Side-chain swaps in a minibinder against a TetR family regulator

The binder covers a largely helical face of a TetR family transcriptional regulator from Eubacteriales, where hydrophobic side chains lie among charged ones and short loops line the edge. All structures and binding outcomes here are computed, not measured.

Target sequence: MKKDLIADSAIVLLAEKGYANTTTRMISESAEIAVGTIYTNFKNKEGILDYIFQTEYDKREAYLKVLLTSNSAYLEKLNRFLDFHFSELSKNEKLALVLIQESSNPELSHLAGIQNFIQQIPDFFKTILVEAMANGEVRPLDPELTAEIIFSTIRGTVLNVAGKNALSDSESIQKELKSFITHAVQKR

Starting binder, 66 residues: SERRRLREYAIELLQRAKRRGLFSDRTVEAIAKFLEAPSGKSSSSFSFIALRRIVARLEEAERRSR

The two are predicted to dock like this:
């Protein structure tokens, strides 16, 4: 409860000012709590970031496990993940900005929550591509490199629309993104 | 362990599939690379689920080739 209140306030400040310019004192003021309450819940400012990333990753991991165990075709799994991912991001555009901007921050690259976000999602794409190749659903390809390209394309798309405050109005680019990925992996 | 045994079984299935020409060389290579990944290097929460599903796909390909 307190962790989520602190995280929600931090997200607003992080989106507006960036990691370096956001202090725990600013977060405590925004959340209307004592700064000591921040330190009761988190070791430091990095810990708040790690919690934000881990919380968002946990939602996606749970959904990815459901998709991975299903008998759905590769494209259905991918399209359902994209729908879920964009739906979650559309709920909070400031959170979307924090996720994209700070996951590329070299000062934070060691955080487990960031590592999970940037490593495990491409690993899911790789995993379903290998299965899809074995099932004849996609053309022969390099699944690791293809998964990395897909992930980078998704991140670039999110950065573009979130930077324009246009995530809630992004259905057209989502459709193009799905079509782009489909054509990249489909059998000839 | 169960994971190790399943991986060894998957490798055997893949080699049979390769001998029968059931997959392109590139598909064989991709599956082999996935199976070769050391469990200590893979921090993926998906890797064991994926291994089970790959085994199922290899078994299905073999059945359909009869």
């Amino acid at each position: 409860m307190k962790k989520d209140l602190i995280a929600d306030s931090a997200i607003v400040l992080l989106a507006e000012k960036g990691y370096a310019n956001t202090t725990t004192r600013m977060i405590s003021e925004s959340a209307e709590i004592a700064v000591g309450t921040i330190y009761t819940n988190f070791k430091n400012k990095e810990g708040i970031l790690d919690y934000i990333f881990q919380t968002e990753y946990d939602k996606r991991e749970a959904y990815l496990k459901v998709l991975l165990t299903s008998n759905s075709a590769y494209l259905e799994k991918l399209n359902r993940f994209l729908d879920f991912h964009f739906s979650e991001l559309s709920k909070n555009e400031k959170l979307a900005l924090v996720l994209i901007q700070e996951s590329s921050n070299p000062e934070l690259s060691h955080l487990a929550g960031i590592q999970n976000f940037i490593q495990q999602i491409p690993d899911f794409f790789k995993t379903i591509l290998v299965e899809a190749m074995a099932n004849g659903e996609v053309r022969p390809l390099d699944p690791e490199l293809t998964a990395e390209i897909i992930f980078s394309t998704i991140r670039g798309t999110v950065l573009n629309v979130a930077g324009k405050n246009a995530l809630s109005d992004s259905e057209s680019i989502q459709k193009e993104l799905k079509s782009f990925i489909t054509h990249a992996v489909q059998k000839r | 362990s169960e994971r190790r045994r399943l991986r060894e079984y998957a490798i055997e299935l893949l080699q049979r599939a390769k001998r029968r020409g059931l997959f392109s060389d590139r598909t064989v290579e991709a599956i082999a690379k996935f199976l070769e990944a050391p469990s200590g290097k893979s921090s993926s929460s998906f890797s064991f689920i994926a291994l089970r599903r790959i085994v199922a796909r290899l078994e299905e390909a073999e059945r359909r080739s009869r």

The binder's second helix lies across target Val130, Met133, Ala134 and the loop around Pro140. Its third helix runs from target Glu61 and Leu68 to Glu131 and Asn135. Each step makes one or more swaps in the template, the best binder so far, and is compared with it.

1. Incorporating Arg26Gln/Phe46Tyr/Ile49Asn/Ala50Arg is predicted to reduce affinity sharply. The variant cannot be placed reliably on the target, so only the old contacts offer clues. Binder Phe46 sits among target Leu64, Lys65, Leu68, Gln120 and Phe124, Ile49 meets Leu68 and Thr69, and Ala50 faces Thr127. Added polarity and bulk may suit this greasy patch poorly, but no single swap can be blamed, including the one at Arg26, beside target Pro140 and Leu141.

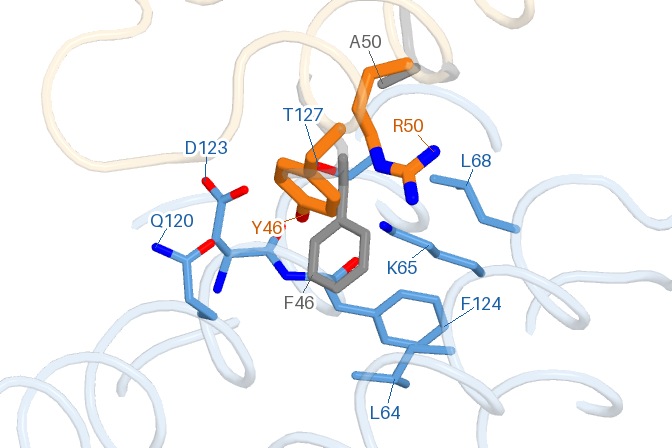
Phe46Tyr and Ala50Arg laid onto the template's pose near target Leu68, Phe124 and Thr127, with old side chains gray, new ones orange and target residues blue. Dashes in these pictures mark polar contacts in a single prediction; only those that persist from model to model count as bonds in the text.

2. Phe34Tyr appears inconsequential for predicted binding. In the second helix, Phe34 rests on target Val130. Tyrosine keeps that contact, reaches Lys126 and Thr127, and hydrogen-bonds to Thr127. Elsewhere, binder Lys33 gains a salt bridge to target Glu144, while binder Ile54 loses touch with target Glu131. The new hydrogen bond may only repay the cost of taking the hydroxyl out of water. The template keeps phenylalanine.

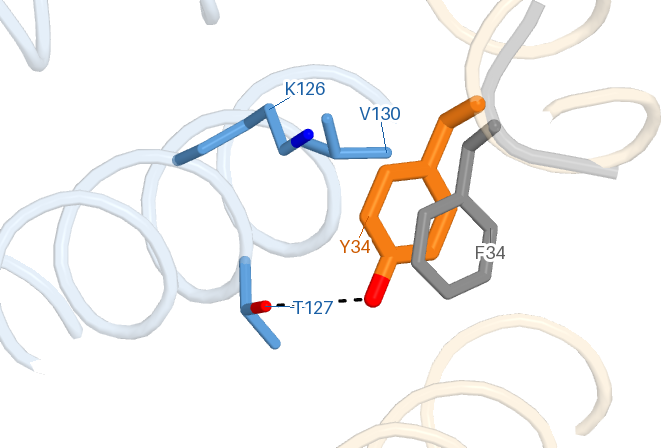
Phe34Tyr beside target Lys126, Thr127 and Val130.

3. Of the two, the template and the Thr27Ser variant, the better predicted binder is the template, by a wide margin. Thr27, in the second helix, lies against target Met133, and with serine the model finds no dependable binding position. Serine keeps the hydroxyl but lacks the methyl group, which may supply a useful nonpolar contact. That alone hardly explains so large a loss.

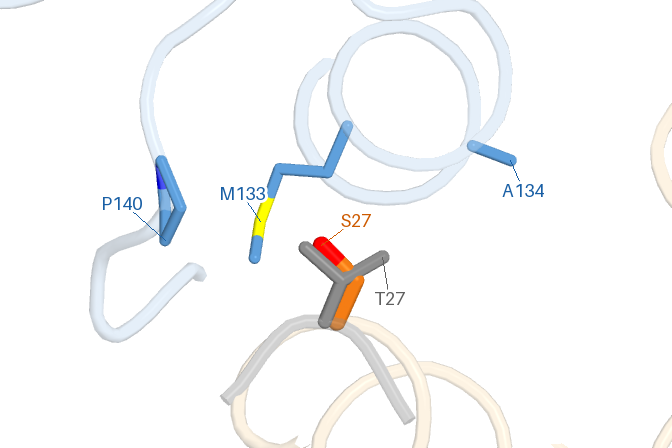
Thr27Ser near target Met133, Ala134 and Pro140.

4. Expected effect on affinity, Phe23Glu: strongly detrimental. Phe23, in the loop before the second helix, covers target Ala134, and the glutamate variant's placement is uncertain. An alanine methyl offers nothing to a carboxylate, so the likely cost is trading a hydrophobic contact for an unpaired charge.

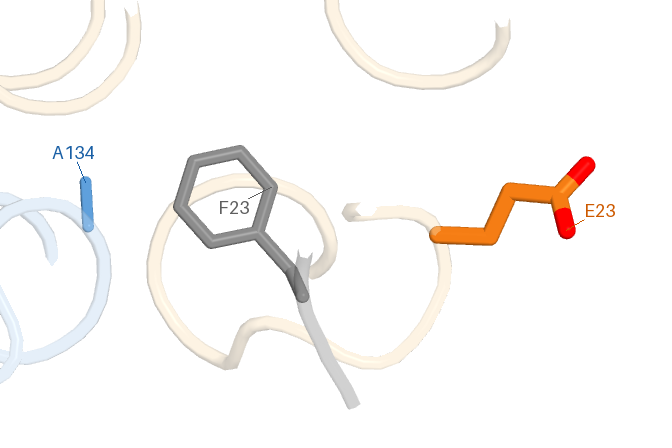
Phe23Glu laid onto the template's pose beside target Ala134.

5. Incorporating Phe46Tyr/Ala50Val/Ile54Thr/Arg57Leu is predicted to lower affinity greatly. No trustworthy complex emerges. All these swaps fall along the third helix, where Ile54 leans on target Val130 and Glu131, and Arg57 forms a salt bridge with Glu131. Threonine offers less hydrophobic surface, leucine cannot make the bridge, and valine may crowd target Thr127. Phe46Tyr again comes with other swaps, so its own effect stays unknown.

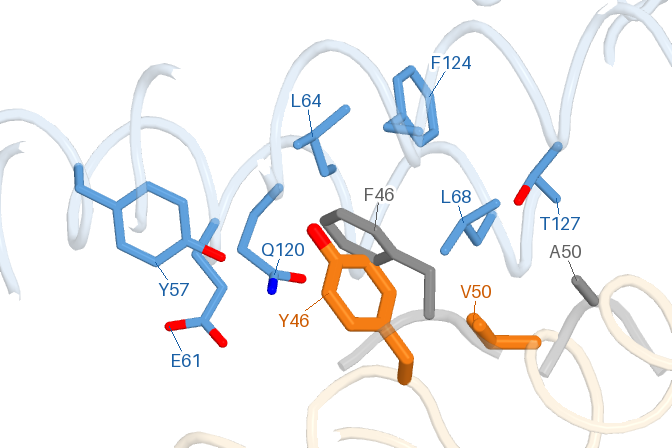
Phe46Tyr and Ala50Val near target Leu64, Leu68, Phe124 and Thr127.

6. Arg26Leu appears highly detrimental to predicted binding. Arg26, in the second helix, lies along target Pro140 and Leu141, close to the like charge of target Arg139. Leucine keeps both packing contacts and removes the apparent repulsion, which looks helpful on paper. The contacts do not explain the loss.

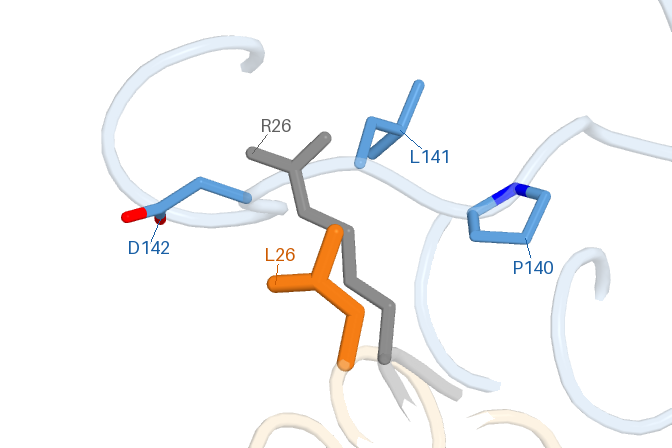
Arg26Leu beside target Pro140, Leu141 and Asp142.

7. Between the template and the Ser43Ile/Phe46Asn/Ile49Val/Ile54Tyr variant, the model strongly prefers the template. The variant has no well-defined docking position. Loop residue Ser43 only grazes target Gln120, but the other swaps alter the hydrophobic face of the third helix. Asparagine would leave the site around target Leu64 and Phe124 underfilled, valine shortens the reach to Leu68, and tyrosine adds bulk by Val130. Any of these could contribute.

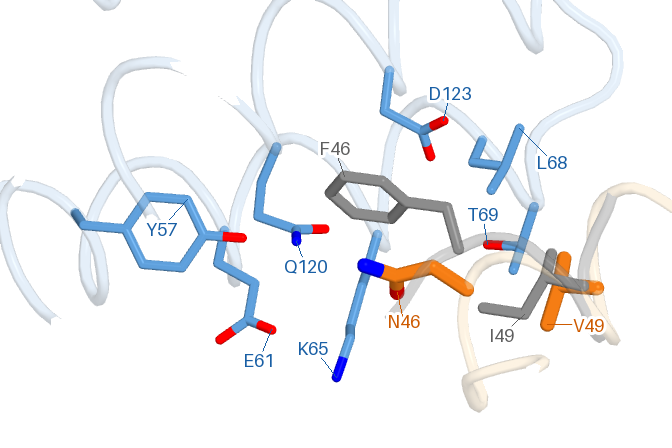
Phe46Asn and Ile49Val laid onto the template's pose near target Lys65, Leu68, Thr69 and Gln120.

8. Expected effect on affinity, Arg53Tyr: severely detrimental. From the third helix, Arg53 hydrogen-bonds to the backbone of target Leu68 and Ser70 and forms a salt bridge with Glu131, despite the nearby positive charge of target Lys77. The tyrosine variant cannot be positioned with confidence. A neutral, rigid ring probably cannot replace a guanidinium group that ties two parts of the target to the binder at once.

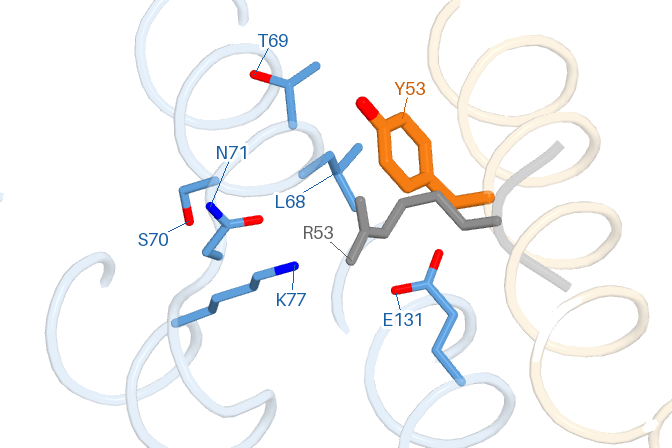
Arg53Tyr near target Leu68, Ser70, Lys77 and Glu131.

9. Incorporating Arg26His is predicted to weaken binding greatly. The template's contacts with target Pro140 and Leu141 give way to an unresolved interface. Both histidine and leucine are shorter than arginine and lack its full positive charge. Reach or charge may therefore matter here, perhaps for the binder's own helix, though neither is established.

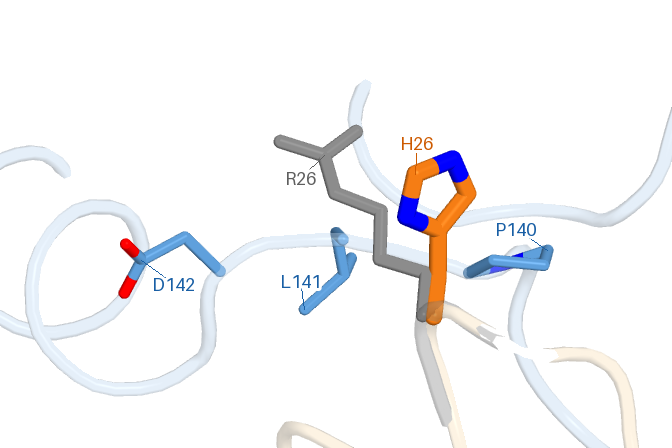
Arg26His laid onto the template's pose beside target Pro140, Leu141 and Asp142.

10. Ala50Gly appears beneficial to predicted binding. Ala50, in the third helix, presses on target Thr127, whereas glycine only brushes Thr127 and Leu68. Meanwhile, binder Phe34 gains contact with Thr127. Glycine usually destabilizes a helix, but removing the methyl may let the surrounding side chains settle closer to the target. That reading fits the losses in variants carrying arginine or valine here, although those had other swaps too. Gly50 enters the template.

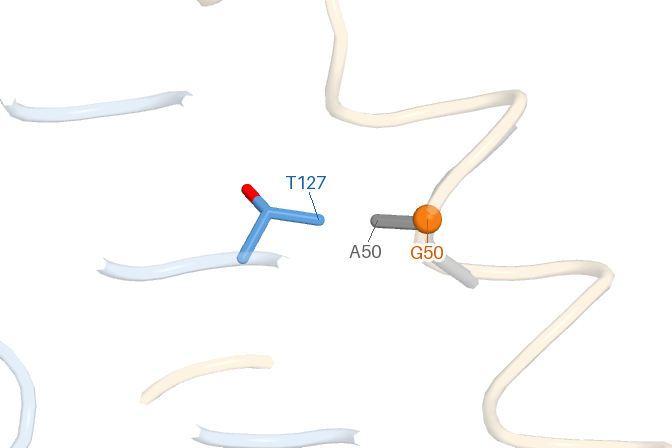
Ala50Gly beside target Thr127.

11. Of the two, the new template and its Phe34Tyr variant, neither is clearly the better predicted binder. Phe34 now touches both target Thr127 and Val130. Tyrosine adds a contact with Lys126 and the hydrogen bond to Thr127, again without a net gain. The template is unchanged.

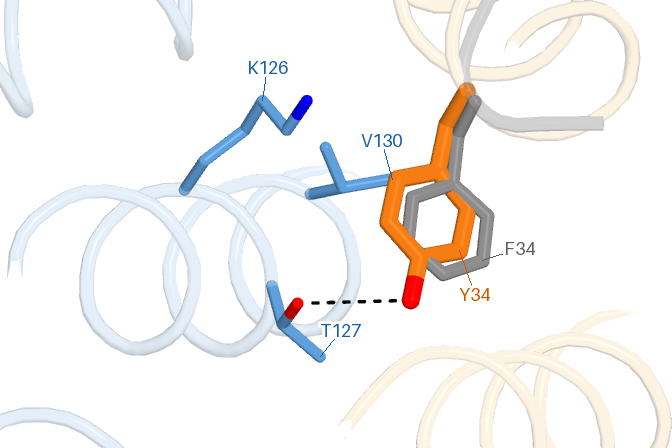
Phe34Tyr with target Lys126, Thr127 and Val130.

12. Expected effect on affinity, Ser1Gly/Phe23Val/Thr27Val/Lys33Arg: heavily detrimental. The model cannot settle on a complex. Binder Ser1 has no steady target contact, and arginine keeps the charge with which Lys33 pairs with target Glu144. Valine at position 23 offers less cover for target Ala134, and at position 27 it removes a hydroxyl beside Met133. These are plausible causes, but the step cannot separate them.

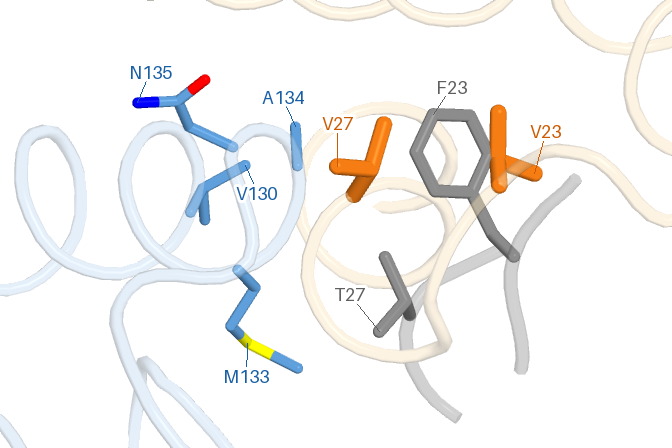
Thr27Val and Phe23Val laid onto the template's pose near target Val130, Met133, Ala134 and Asn135.

13. Incorporating Ile54Phe is predicted to cut affinity steeply. Ile54 fits against target Val130 and Glu131, while the phenylalanine variant has no reliable placement. Both residues are hydrophobic, so shape is the likelier issue: a broad, flat ring may not fit where a compact branched chain does.

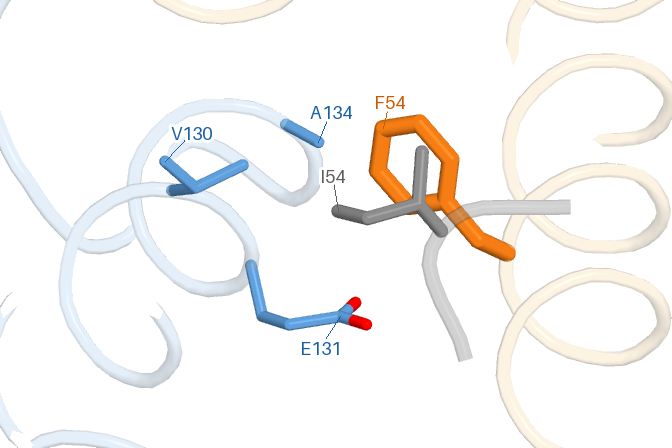
Ile54Phe beside target Val130, Glu131 and Ala134.

14. Gln15Arg/Ser42Arg/Ser43Pro/Ser47Ile appears beneficial to predicted binding. Ser42, in the loop before the third helix, and Ser47, within that helix, have no steady target contacts. In their place, Arg42 hydrogen-bonds to target Asn116 and Ile47 rests against Asp123. Pro43 skims target Gln120 as serine did and may stiffen the loop, while Arg15, in the first helix, makes no lasting contact.

Other contacts shift too. Binder Lys33 gains a salt bridge to target Asp142, Phe34 reaches Lys126, and Ser44 settles against Asp123. Binder Thr27, Ser45 and Ile49 lose packing with target Met133, Glu61 and Thr69, respectively. Longer side chains may be extending the interface at its rim, but the credit belongs to the set. All four swaps enter the template.

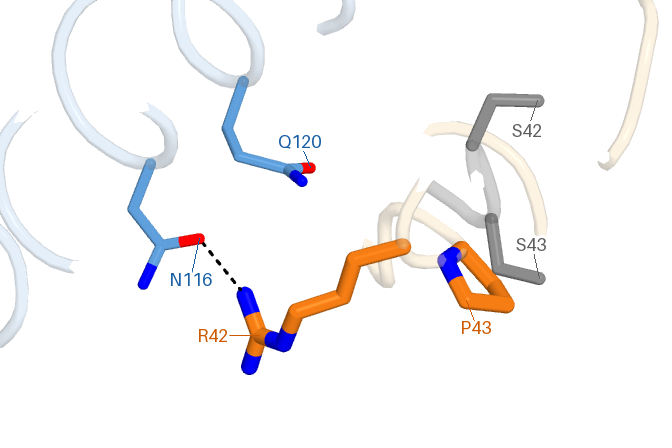
Ser42Arg and Ser43Pro near target Asn116 and Gln120.

15. Between this template and the Lys33Arg/Pro43Asn/Arg53Ile/Ile54Arg variant, the template is by far the better predicted binder. The variant's binding position is undetermined. Isoleucine cannot make Arg53's bonds to the target backbone and Glu131, and arginine at position 54 brings charge toward target Val130. The order of charged and hydrophobic residues along the helix probably matters, although the swaps at Lys33, by target Asp142 and Glu144, and at Pro43 may also contribute.

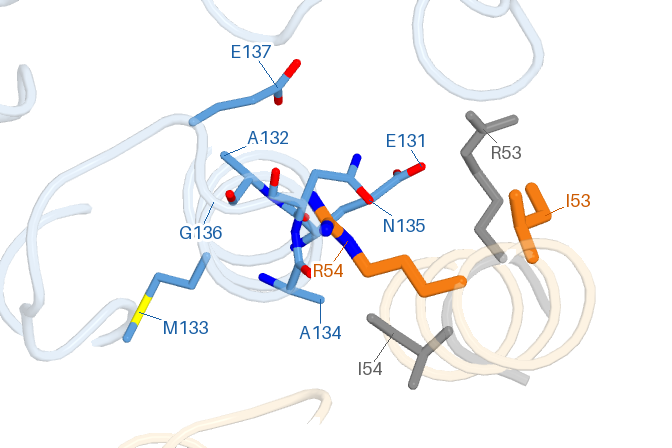
Arg53Ile and Ile54Arg laid onto the template's pose near target Glu131, Ala134 and Asn135.

16. Expected effect on affinity, Arg57Tyr: strongly detrimental. Toward the end of the third helix, Arg57 forms a salt bridge with target Glu131 and hydrogen-bonds to Asn135. Tyrosine yields no credible complex. Its hydroxyl can form hydrogen bonds but cannot balance the glutamate's charge, which suggests that this position needs a cation.

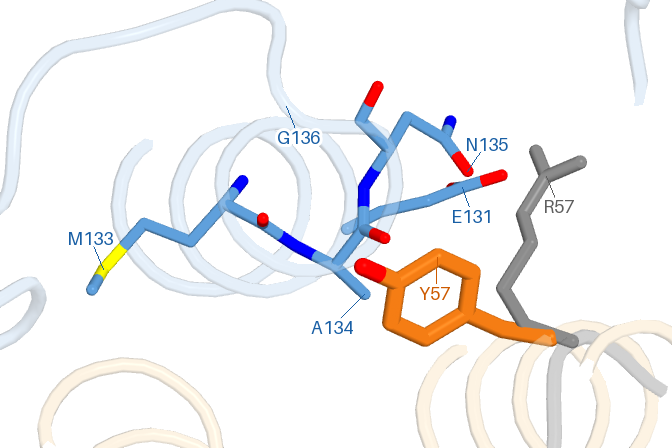
Arg57Tyr laid onto the template's pose near target Glu131, Ala134 and Asn135.

17. Incorporating Phe34Tyr is predicted to leave affinity about the same. Phe34 already meets target Lys126, Thr127 and Val130, so tyrosine adds only the hydrogen bond to Thr127. Binder Thr27 regains target Met133 and Arg42 reaches Gln115 and Gln119, but Ser44 and Ile47 lose their packing against Asp123. These shifts may offset one another, and phenylalanine stays.

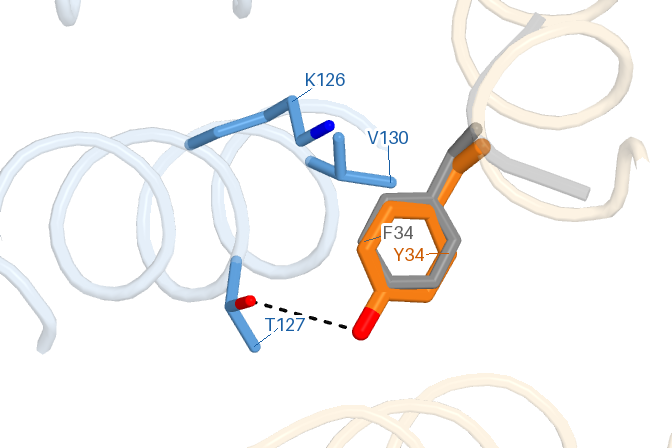
Phe34Tyr next to target Lys126, Thr127 and Val130.

18. Thr27Tyr/Pro43Tyr/Ile47Ser/Arg57Gly appears very detrimental to predicted binding. The variant cannot be docked convincingly. Tyrosine may crowd target Ala134, where Thr27 now sits, and a second tyrosine replaces the loop proline near target Gln120. Serine gives up Ile47's bulk against target Asp123, and glycine removes Arg57's link to Glu131. The last fits the loss with Arg57Tyr, but is not isolated here.

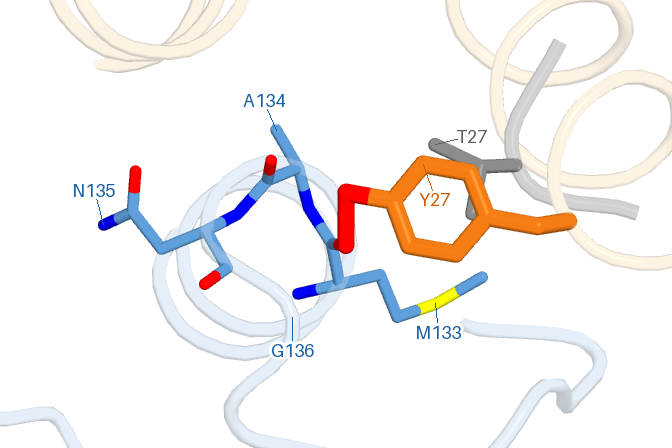
Thr27Tyr near target Met133, Ala134, Asn135 and Gly136.

The best design overall comes from step 14 and carries Gln15Arg/Ser42Arg/Ser43Pro/Ser47Ile/Ala50Gly. It is predicted to bind far better than the starting binder, with a confidently modelled interface.

Final sequence: SERRRLREYAIELLRRAKRRGLFSDRTVEAIAKFLEAPSGKRPSSFIFIGLRRIVARLEEAERRSR

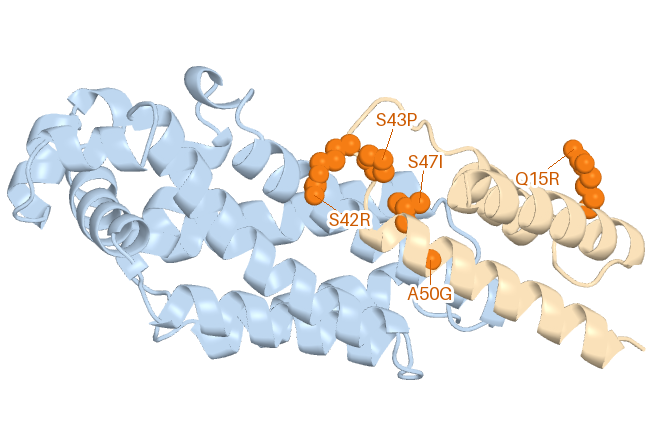
The whole final complex, with the target pale blue, the binder pale orange and side chains that differ from the start as orange spheres.

For this target, the predictions favor a third helix that pairs close hydrophobic fit with well-placed positive charge. Binder Phe46 and Ile49 cover the patch around target Leu68, though neither is varied alone. Gly50 leaves room at target Thr127, and the compact Ile54 suits Val130. Arg53 and Arg57 both engage target Glu131 while hydrogen-bonding to neighboring groups.

In and around the second helix, the predictions favor Phe23 and Thr27 by target Ala134, and Arg26 along Pro140 and Leu141. Position 34 takes phenylalanine or tyrosine about equally, and Lys33 pairs with target Asp142 and Glu144. At the rim, Arg42, Pro43 and Ile47 are favored as a group, together with Arg15.

The predictions argue against aromatic rings at binder positions 53, 54 and 57, an acid at 23, serine at 27, and leucine or histidine at 26. An extra hydrogen bond, or the removal of an apparent charge repulsion, does not by itself improve modelled binding on this surface.